Q: What surface does this 65-residue minibinder cover on EspC, the bacterial type VII secreted virulence factor?

The target is: MGLFKKARDAAQQGMVHVHGAGPIDPAAFGGPSTRSVAADDPIWAPINGISLQDYAALARDAQARGVTDEAGMIALGSERGWDPADTKAALDGWVQRMGQSMAVGQQFRTLLGY

The starting binder is: SKGFQIYFNSQLTKLFKEMKEASRPRVLRKYPGLTDAQLEEALTKYSNRMEHRKKVLVFPDSAKQ

Folding the sequences together gives this model.
Amino acid sequence: MGLFKKARDAAQQGMVHVHGAGPIDPAAFGGPSTRSVAADDPIWAPINGISLQDYAALARDAQARGVTDEAGMIALGSERGWDPADTKAALDGWVQRMGQSMAVGQQFRTLLGY
Amino acid sequence: SKGFQIYFNSQLTKLFKEMKEASRPRVLRKYPGLTDAQLEEALTKYSNRMEHRKKVLVFPDSAKQ
Repeated sequence: MGLFKKARDAAQQGMVHVHGAGPIDPAAFGGPSTRSVAADDPIWAPINGISLQDYAALARDAQARGVTDEAGMIALGSERGWDPADTKAALDGWVQRMGQSMAVGQQFRTLLGY
Repeated sequence: SKGFQIYFNSQLTKLFKEMKEASRPRVLRKYPGLTDAQLEEALTKYSNRMEHRKKVLVFPDSAKQ
């Protein structure tokens, strides 16, 4: 069971199997990239001054206080001095970046402390 | 678990629904012989897989279910 077999098995696990059409390459779907991301990549740039670290801090606050919806998340941002529109854009934007790159979601998990 | 997880999971569901629809023309372009049913099966399977992977990545305890 060498590294070559592990790499092959991982690639095959990515295929989407469709009745009557066989395997479809997941690259066709344009889902989140699994490539590593450099620390200086633009994907890490704050959104309206709100970094991923800030988003994680809001998330921890929300969990501690039982906040479950967007209005509550925006209110937590207001406690930090952020305009509601700026906060909403950052909330949406960080989730969208997680849709672009698995690395963003992985870093978010790390910042949450899991 | 109450709190952020509920908010975040709803945002992921919305994200992957949007990504599923954005993927539709791309998948059909690469696989033009798919029937409507085959295309829908492909899009749904991929979307469900990616949503589940992201939920598990961020909230590992959900993987035990």

A: It covers a largely nonpolar helical surface and the loops beside it. The binder's first helix runs from a pocket around target Tyr55, Met73 and Phe108, past Val95, to the loop carrying Phe29. Its second helix returns along that loop toward target Met98 and Phe108. Every structure and binding effect discussed here is computed rather than measured. Each candidate is built on and compared with the incumbent, the best design so far.

Q: How is binding affected by p.Phe8Met/p.Leu15Gly/p.Tyr31Phe?

A: Very negatively, by prediction, so the starting design stays. Binder Phe8 and Leu15 cover the patch around target Val95, while binder Tyr31 hydrogen-bonds to the backbone of target Asp25. The candidate cannot be placed reliably. Lost nonpolar bulk and a helix-loosening glycine are plausible causes, but no change is isolated.

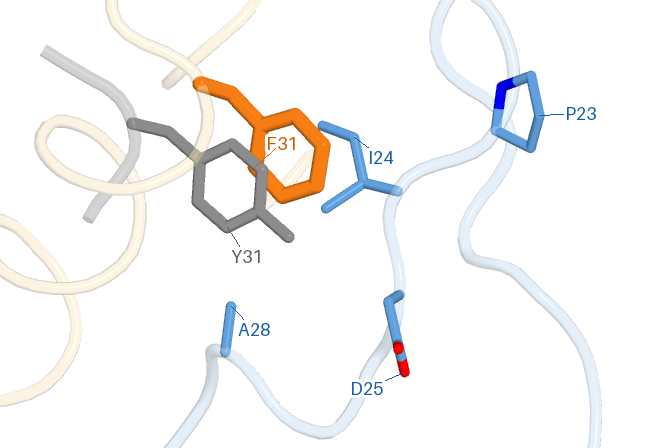
Binder p.Tyr31Phe is shown with the old side chain gray, the new one orange, and target Pro23, Ile24, Asp25 and Ala28 blue. In every panel, a dashed line is a polar contact in that particular model; the text follows the consensus of the predictions, so the two can differ.

Q: Does p.Leu12Ser reduce the binder's affinity for the target?

A: Yes, predicted affinity decreases, and the change is dropped. Leu12, in the binder's first helix, only grazes target Val95, and serine makes no lasting contact. So small a contact hardly explains the loss; leucine may also support the helix better.

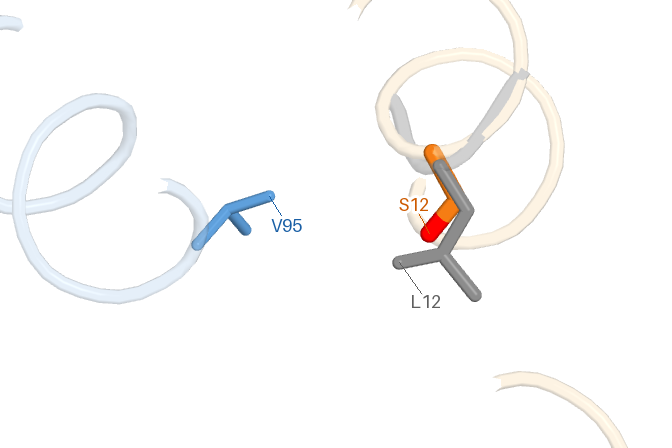
Binder p.Leu12Ser appears beside target Val95.

Q: Could p.Lys2Tyr/p.Glu41His/p.Leu57Tyr weaken the interaction?

A: Unlikely; it is expected to stay similar, and the incumbent remains. The three positions lose their hydrogen bonds to target Gln63, His19 and Arg109, respectively. Binder residue 57 also leaves target Gly105 and Gln106 and merely brushes Met98. Those contacts appear dispensable.

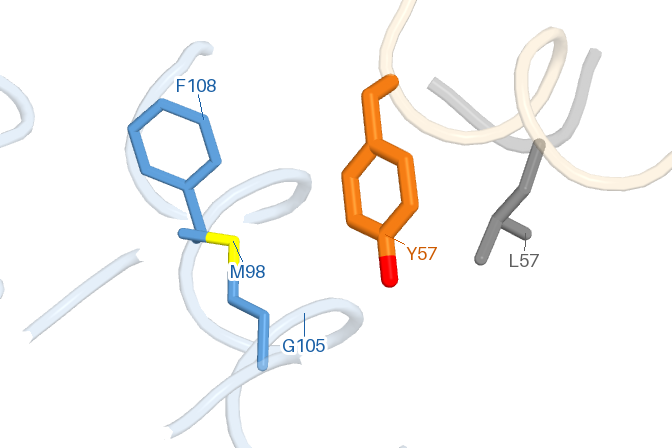
Binder p.Leu57Tyr appears with target Met98, Gly105 and Phe108, the old binder overlaid on the new pose.

Q: What does p.Gly3His/p.Tyr7Lys/p.Phe59Val do to binding?

A: Predicted binding falls sharply, and the candidate is set aside. In the incumbent, Gly3 skirts the target loop around Gly66, Tyr7 lies against target Thr68, Asp69, Glu70 and Met73, and Phe59 meets target Tyr114. Removing two rings may cost packing, but there is no dependable model of the new complex.

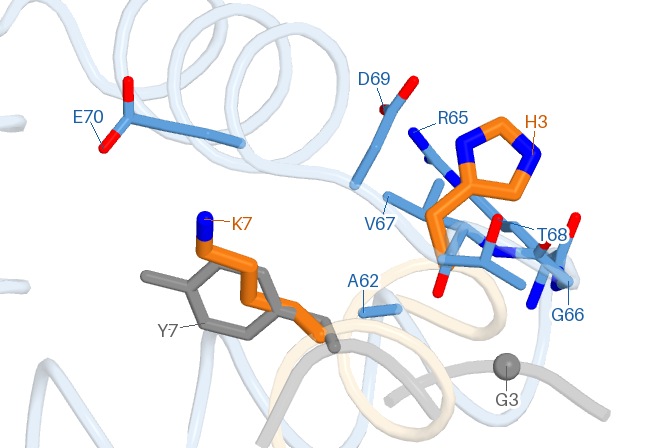
Binder p.Gly3His/p.Tyr7Lys is overlaid on the earlier pose, with target Ala62 and Arg65 through Glu70.

Q: Does p.Gln11Asp/p.Tyr31Phe/p.Val58Ala lower affinity?

A: Yes, computed affinity drops greatly, so none is kept. Binder Gln11 normally touches target Val95, Tyr31 sits on target Ile24 and Ala28, and Val58 meets target Phe108. No trustworthy pose emerges. Aspartate may be unwelcome near target Asp92, and alanine offers less packing surface. Removal of the Tyr31 hydroxyl again comes with other changes, so its share is unknown.

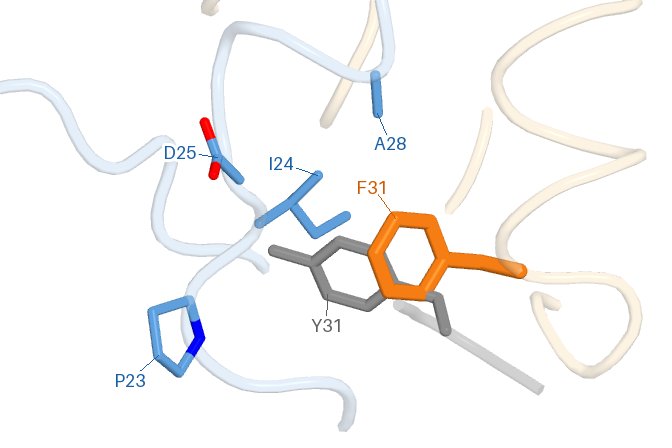
Binder p.Tyr31Phe appears among target Pro23, Ile24, Asp25 and Ala28.

Q: Could p.Phe4Val/p.Met50Trp/p.Phe59Met loosen the complex?

A: Yes, it is predicted to weaken it severely, and the incumbent holds. Binder Phe4 fills the pocket of target Tyr55, Ala59, Ala62, Gln63, Met73 and Phe108, which valine probably cannot span. Without a credible pose, though, the changes at binder Met50, against target Pro32, and at binder Phe59 remain suspects too.

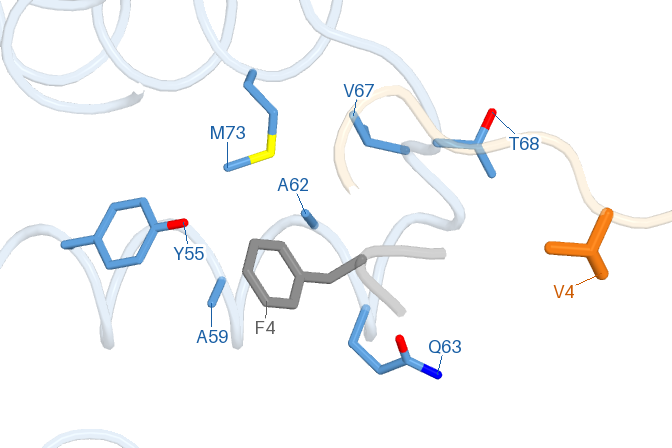
Binder p.Phe4Val is overlaid on the earlier pose, with target Tyr55, Ala59, Ala62, Gln63 and Met73.

Q: How does binding respond to p.Ser47Phe?

A: Positively, in the prediction, and this becomes the incumbent. Ser47, in the binder's second helix, has no stable target contact, whereas phenylalanine reaches target Phe29. Covering more of that nonpolar ring plausibly outweighs a lost contact between binder Arg26 and target Gly30.

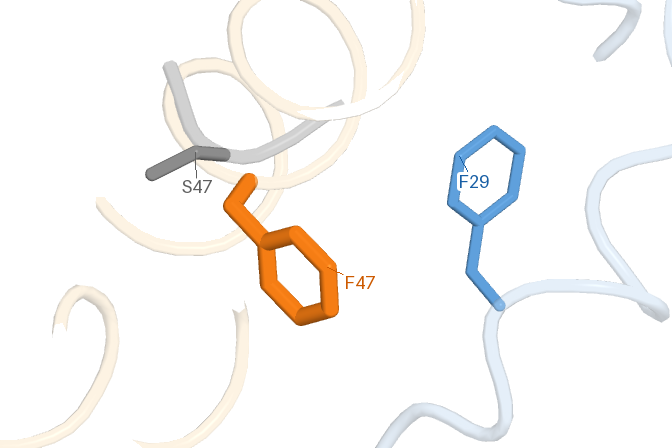
Binder p.Ser47Phe appears beside target Phe29.

Q: Does p.Tyr7Arg reduce affinity?

A: Yes, predicted affinity decreases steeply, so tyrosine stays. Arginine still touches target Thr68 but loses the backbone hydrogen bond to it, along with the packing against Asp69, Glu70 and Met73. Binder Phe4 also loses its hydrogen bonds to target Gln63 and Val67. Despite the acidic neighbors, a flat ring seems to seat this end of the helix better than a flexible, positive side chain.

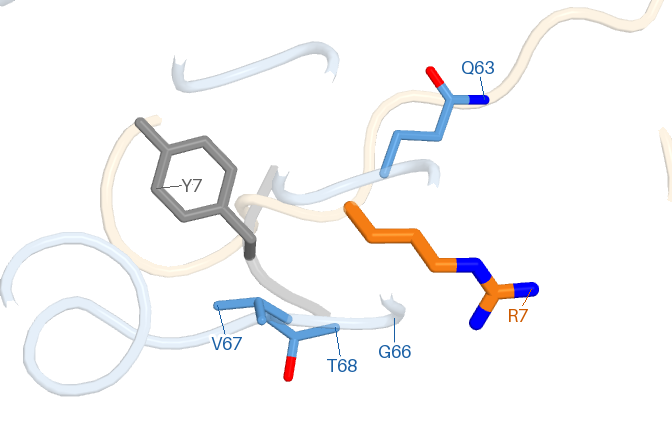
Binder p.Tyr7Arg appears with target Gln63, Gly66, Val67 and Thr68, the old binder overlaid on the new pose.

Q: Might p.Gly3Leu/p.Phe4Asn/p.Phe59Ile weaken the interaction?

A: Yes, a large weakening is expected, and the candidate is discarded. Its placement is uncertain, and the causes cannot be separated. Small, polar asparagine is probably a poor substitute for binder Phe4 in a greasy pocket, leucine may crowd the target loop at Gly66, and isoleucine removes the ring beside target Tyr114.

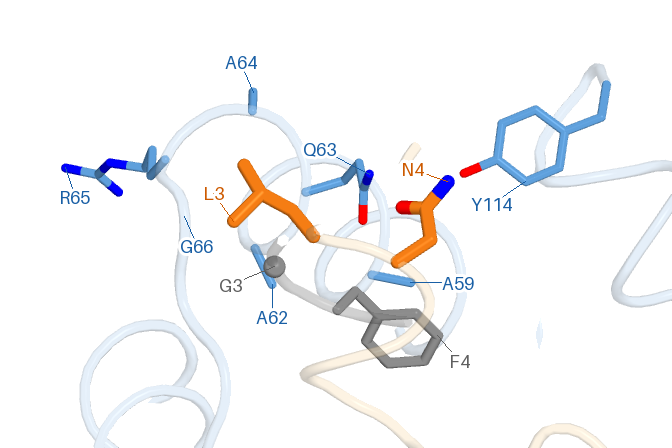
Binder p.Gly3Leu/p.Phe4Asn is overlaid on the earlier pose, with target Ala59, Ala62 through Gly66, and Tyr114.

Q: How is binding affected by p.Tyr46Met?

A: Negatively, as modelled, so the binder's second helix keeps Tyr46. Methionine retains target Val16, Pro26 and Phe29 but misses Gly31, and binder Phe47 comes off target Phe29. New contacts elsewhere do not compensate. The rigid ring may organize the packing around this target loop.

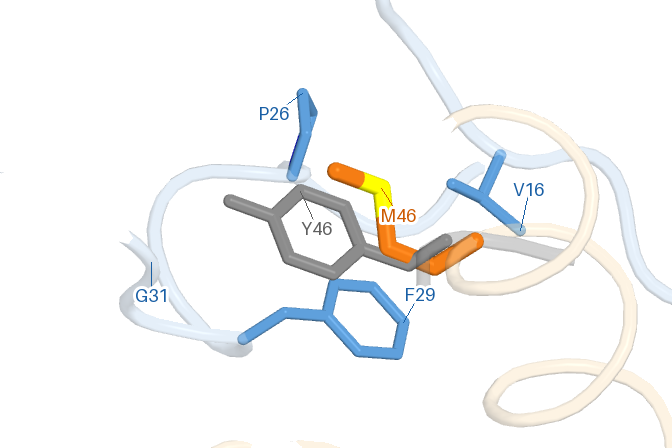
Binder p.Tyr46Met appears among target Val16, Pro26, Phe29 and Gly31.

Q: Does p.Asn9Phe/p.Tyr31Asn/p.Lys54Leu lower affinity?

A: No, predicted affinity increases, and all three join Phe47 in the incumbent. Binder Leu54 exchanges lysine's hydrogen bond to the backbone of target Met98 for packing against that residue, a sensible nonpolar match. Binder Phe9, like the asparagine before it, has no steady target partner, and Asn31 only skims target Ile24 and Ala28. Elsewhere, binder Leu15 and Phe16 gain target Gln96 and Pro32, and Tyr46 hydrogen-bonds to target Gly31, while binder Ser23 loses its bond to target Phe29. No single change can take the credit.

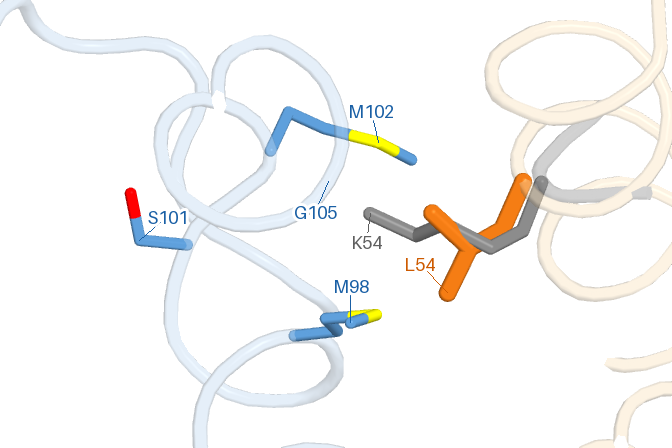
Binder p.Lys54Leu appears with target Met98, Ser101, Met102 and Gly105.

Q: Could p.Lys2Thr weaken the interaction?

A: Unlikely; computed binding stays similar, and the change is not adopted. In the incumbent's opening loop, Lys2 only brushes target Gln63 and Thr68. Threonine hydrogen-bonds to Gln63 through its backbone, so the side chain here seems to matter little.

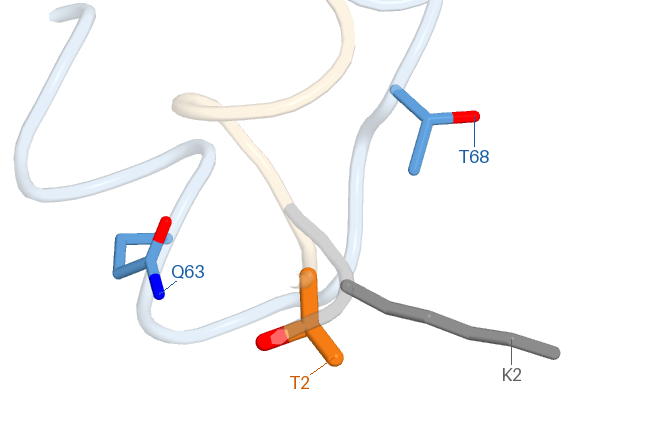
Binder p.Lys2Thr appears beside target Gln63 and Thr68.

Q: What does p.Phe47Trp/p.Met50Glu/p.Val58Ile do to binding?

A: Very little, by prediction, so the incumbent stands. Binder Trp47 keeps target Phe29 and adds Gly31, Glu50 still rests on target Pro32, and Ile58 adds a backbone hydrogen bond to target Tyr114. Binder Met19 loses target Gly31, so gains and losses may cancel.

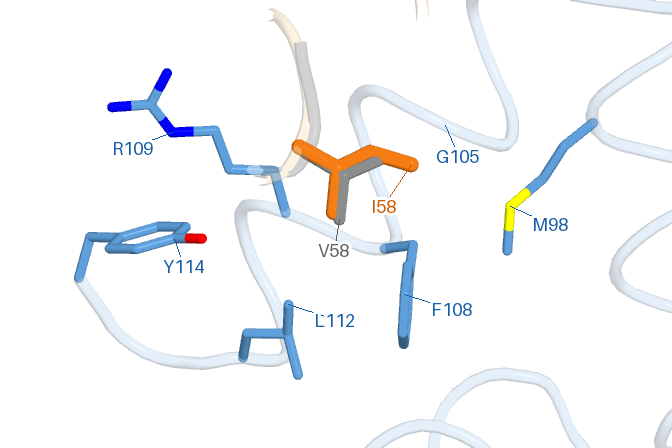
Binder p.Val58Ile appears with target Gly105, Phe108, Arg109 and Tyr114.

Q: Does p.Gly3Ala/p.Gln11Lys/p.Phe47His reduce affinity?

A: No, modelled affinity seems steady, and nothing carries forward. Binder Lys11 replaces a hydrogen bond to target Asp92 with salt bridges to Glu70 and Asp92, but approaches the like charge of target Lys88. Binder Ala3 settles against target Gly66 and Val67, while His47 scarcely reaches target Phe29. The new contacts could be offsetting poorer ring packing.

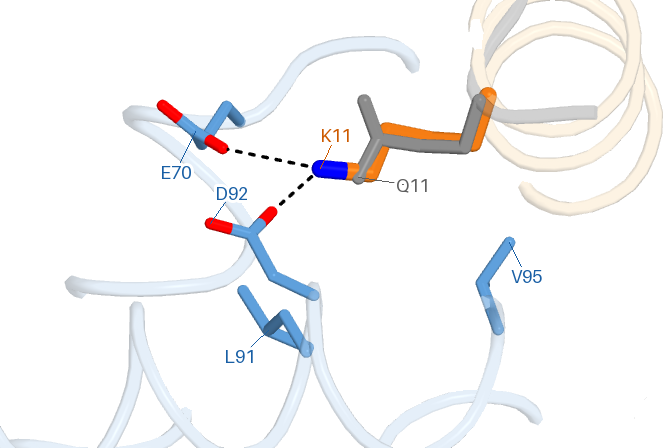
Binder p.Gln11Lys appears among target Glu70, Leu91, Asp92 and Val95.

Q: Might p.Phe59Tyr loosen the complex?

A: Probably not; similar binding is predicted, and Phe59 stays. This binder loop residue lightly touches target Leu112 and Tyr114. Tyrosine rests more fully on Tyr114, apparently too peripheral a contact to matter.

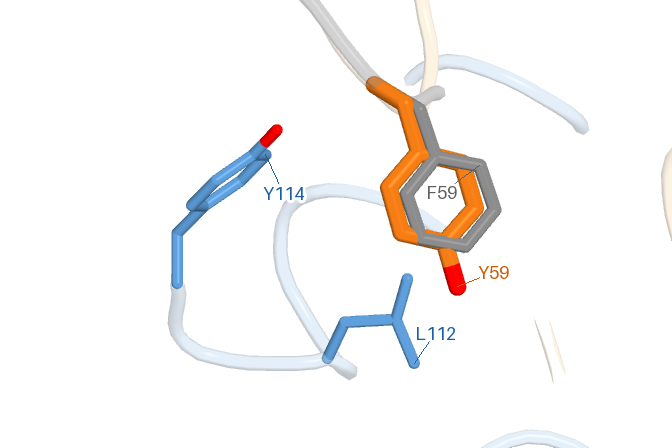
Binder p.Phe59Tyr appears beside target Leu112 and Tyr114.

Q: How is binding affected by p.Gly3Ala/p.Tyr7Phe/p.Leu54Met?

A: It isn't, really, in the prediction, and the incumbent remains. Binder Phe7 loses the backbone hydrogen bond to target Thr68 but keeps tyrosine's packing partners and adds Leu91. Set beside the arginine result, this suggests that the ring matters more than the hydroxyl. Binder Ala3 again fits against target Gly66 and Val67, and Met54 spans target Met98 and Met102.

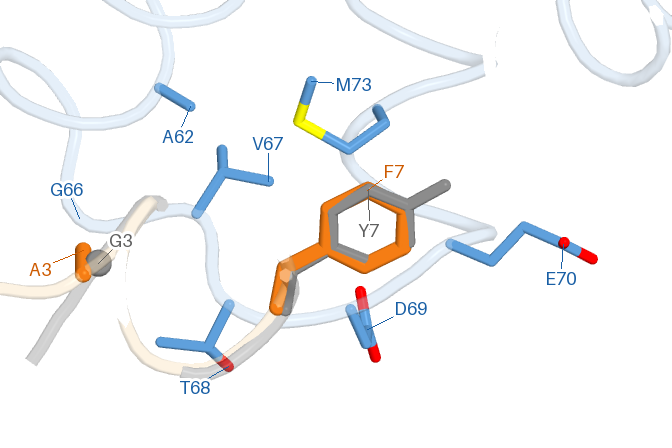
Binder p.Gly3Ala/p.Tyr7Phe appears with target Ala62, Gly66 through Glu70, and Met73.

Q: Does p.Val58Ile alone lower affinity?

A: No, predicted affinity holds steady, and valine is retained. Both side chains, at the end of the binder's second helix, lie against target Gly105 and Phe108. Binder Leu57 gains a backbone hydrogen bond to target Arg109 and Phe59 reaches target Leu112, without evident benefit.

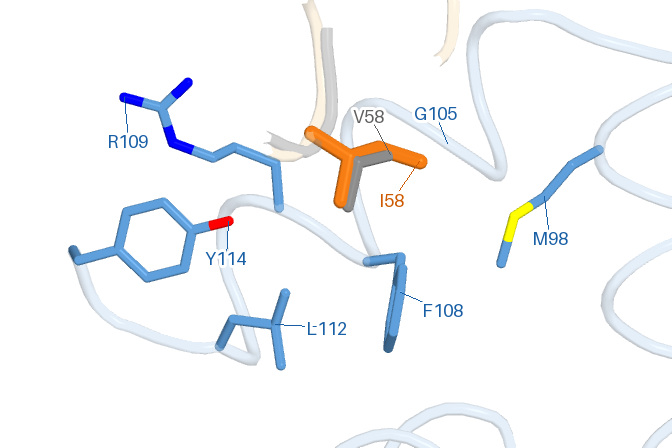
Binder p.Val58Ile appears with target Gly105, Phe108, Arg109 and Leu112.

Q: Which design comes out best?

A: The one carrying p.Asn9Phe/p.Tyr31Asn/p.Ser47Phe/p.Lys54Leu. It is predicted to bind far better than the start, with a confidently modelled interface.

Its sequence is: SKGFQIYFFSQLTKLFKEMKEASRPRVLRKNPGLTDAQLEEALTKYFNRMEHRLKVLVFPDSAKQ

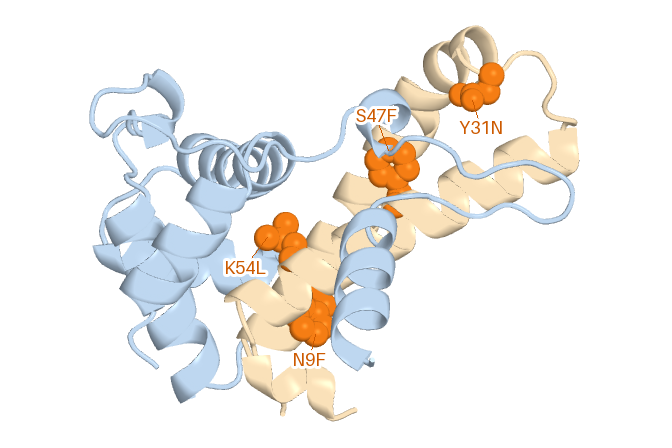
The whole final complex shows the target in pale blue and the binder in pale orange, with side chains that differ from the start as orange spheres.

Q: What does this target want from a binder?

A: The predictions favor two aromatic anchors. At one end, binder Phe4 fills the pocket by target Tyr55 and Phe108, with tyrosine or phenylalanine at position 7 against the target's Thr68 loop. At the other, binder Tyr46 and a large ring at 47 cover target Phe29. Single changes support positions 7, 46 and 47, while the case for Phe4 rests on its contacts and on combined changes.

Around those anchors, the favored designs have nonpolar side chains at binder 8, 12, 15, 54 and 58, facing target Val95, Met98 and Phe108. The predictions argue against arginine at binder 7, serine at 12, methionine at 46 and probably a small or polar residue at 4. Extra contacts at the fringes bring little expected gain.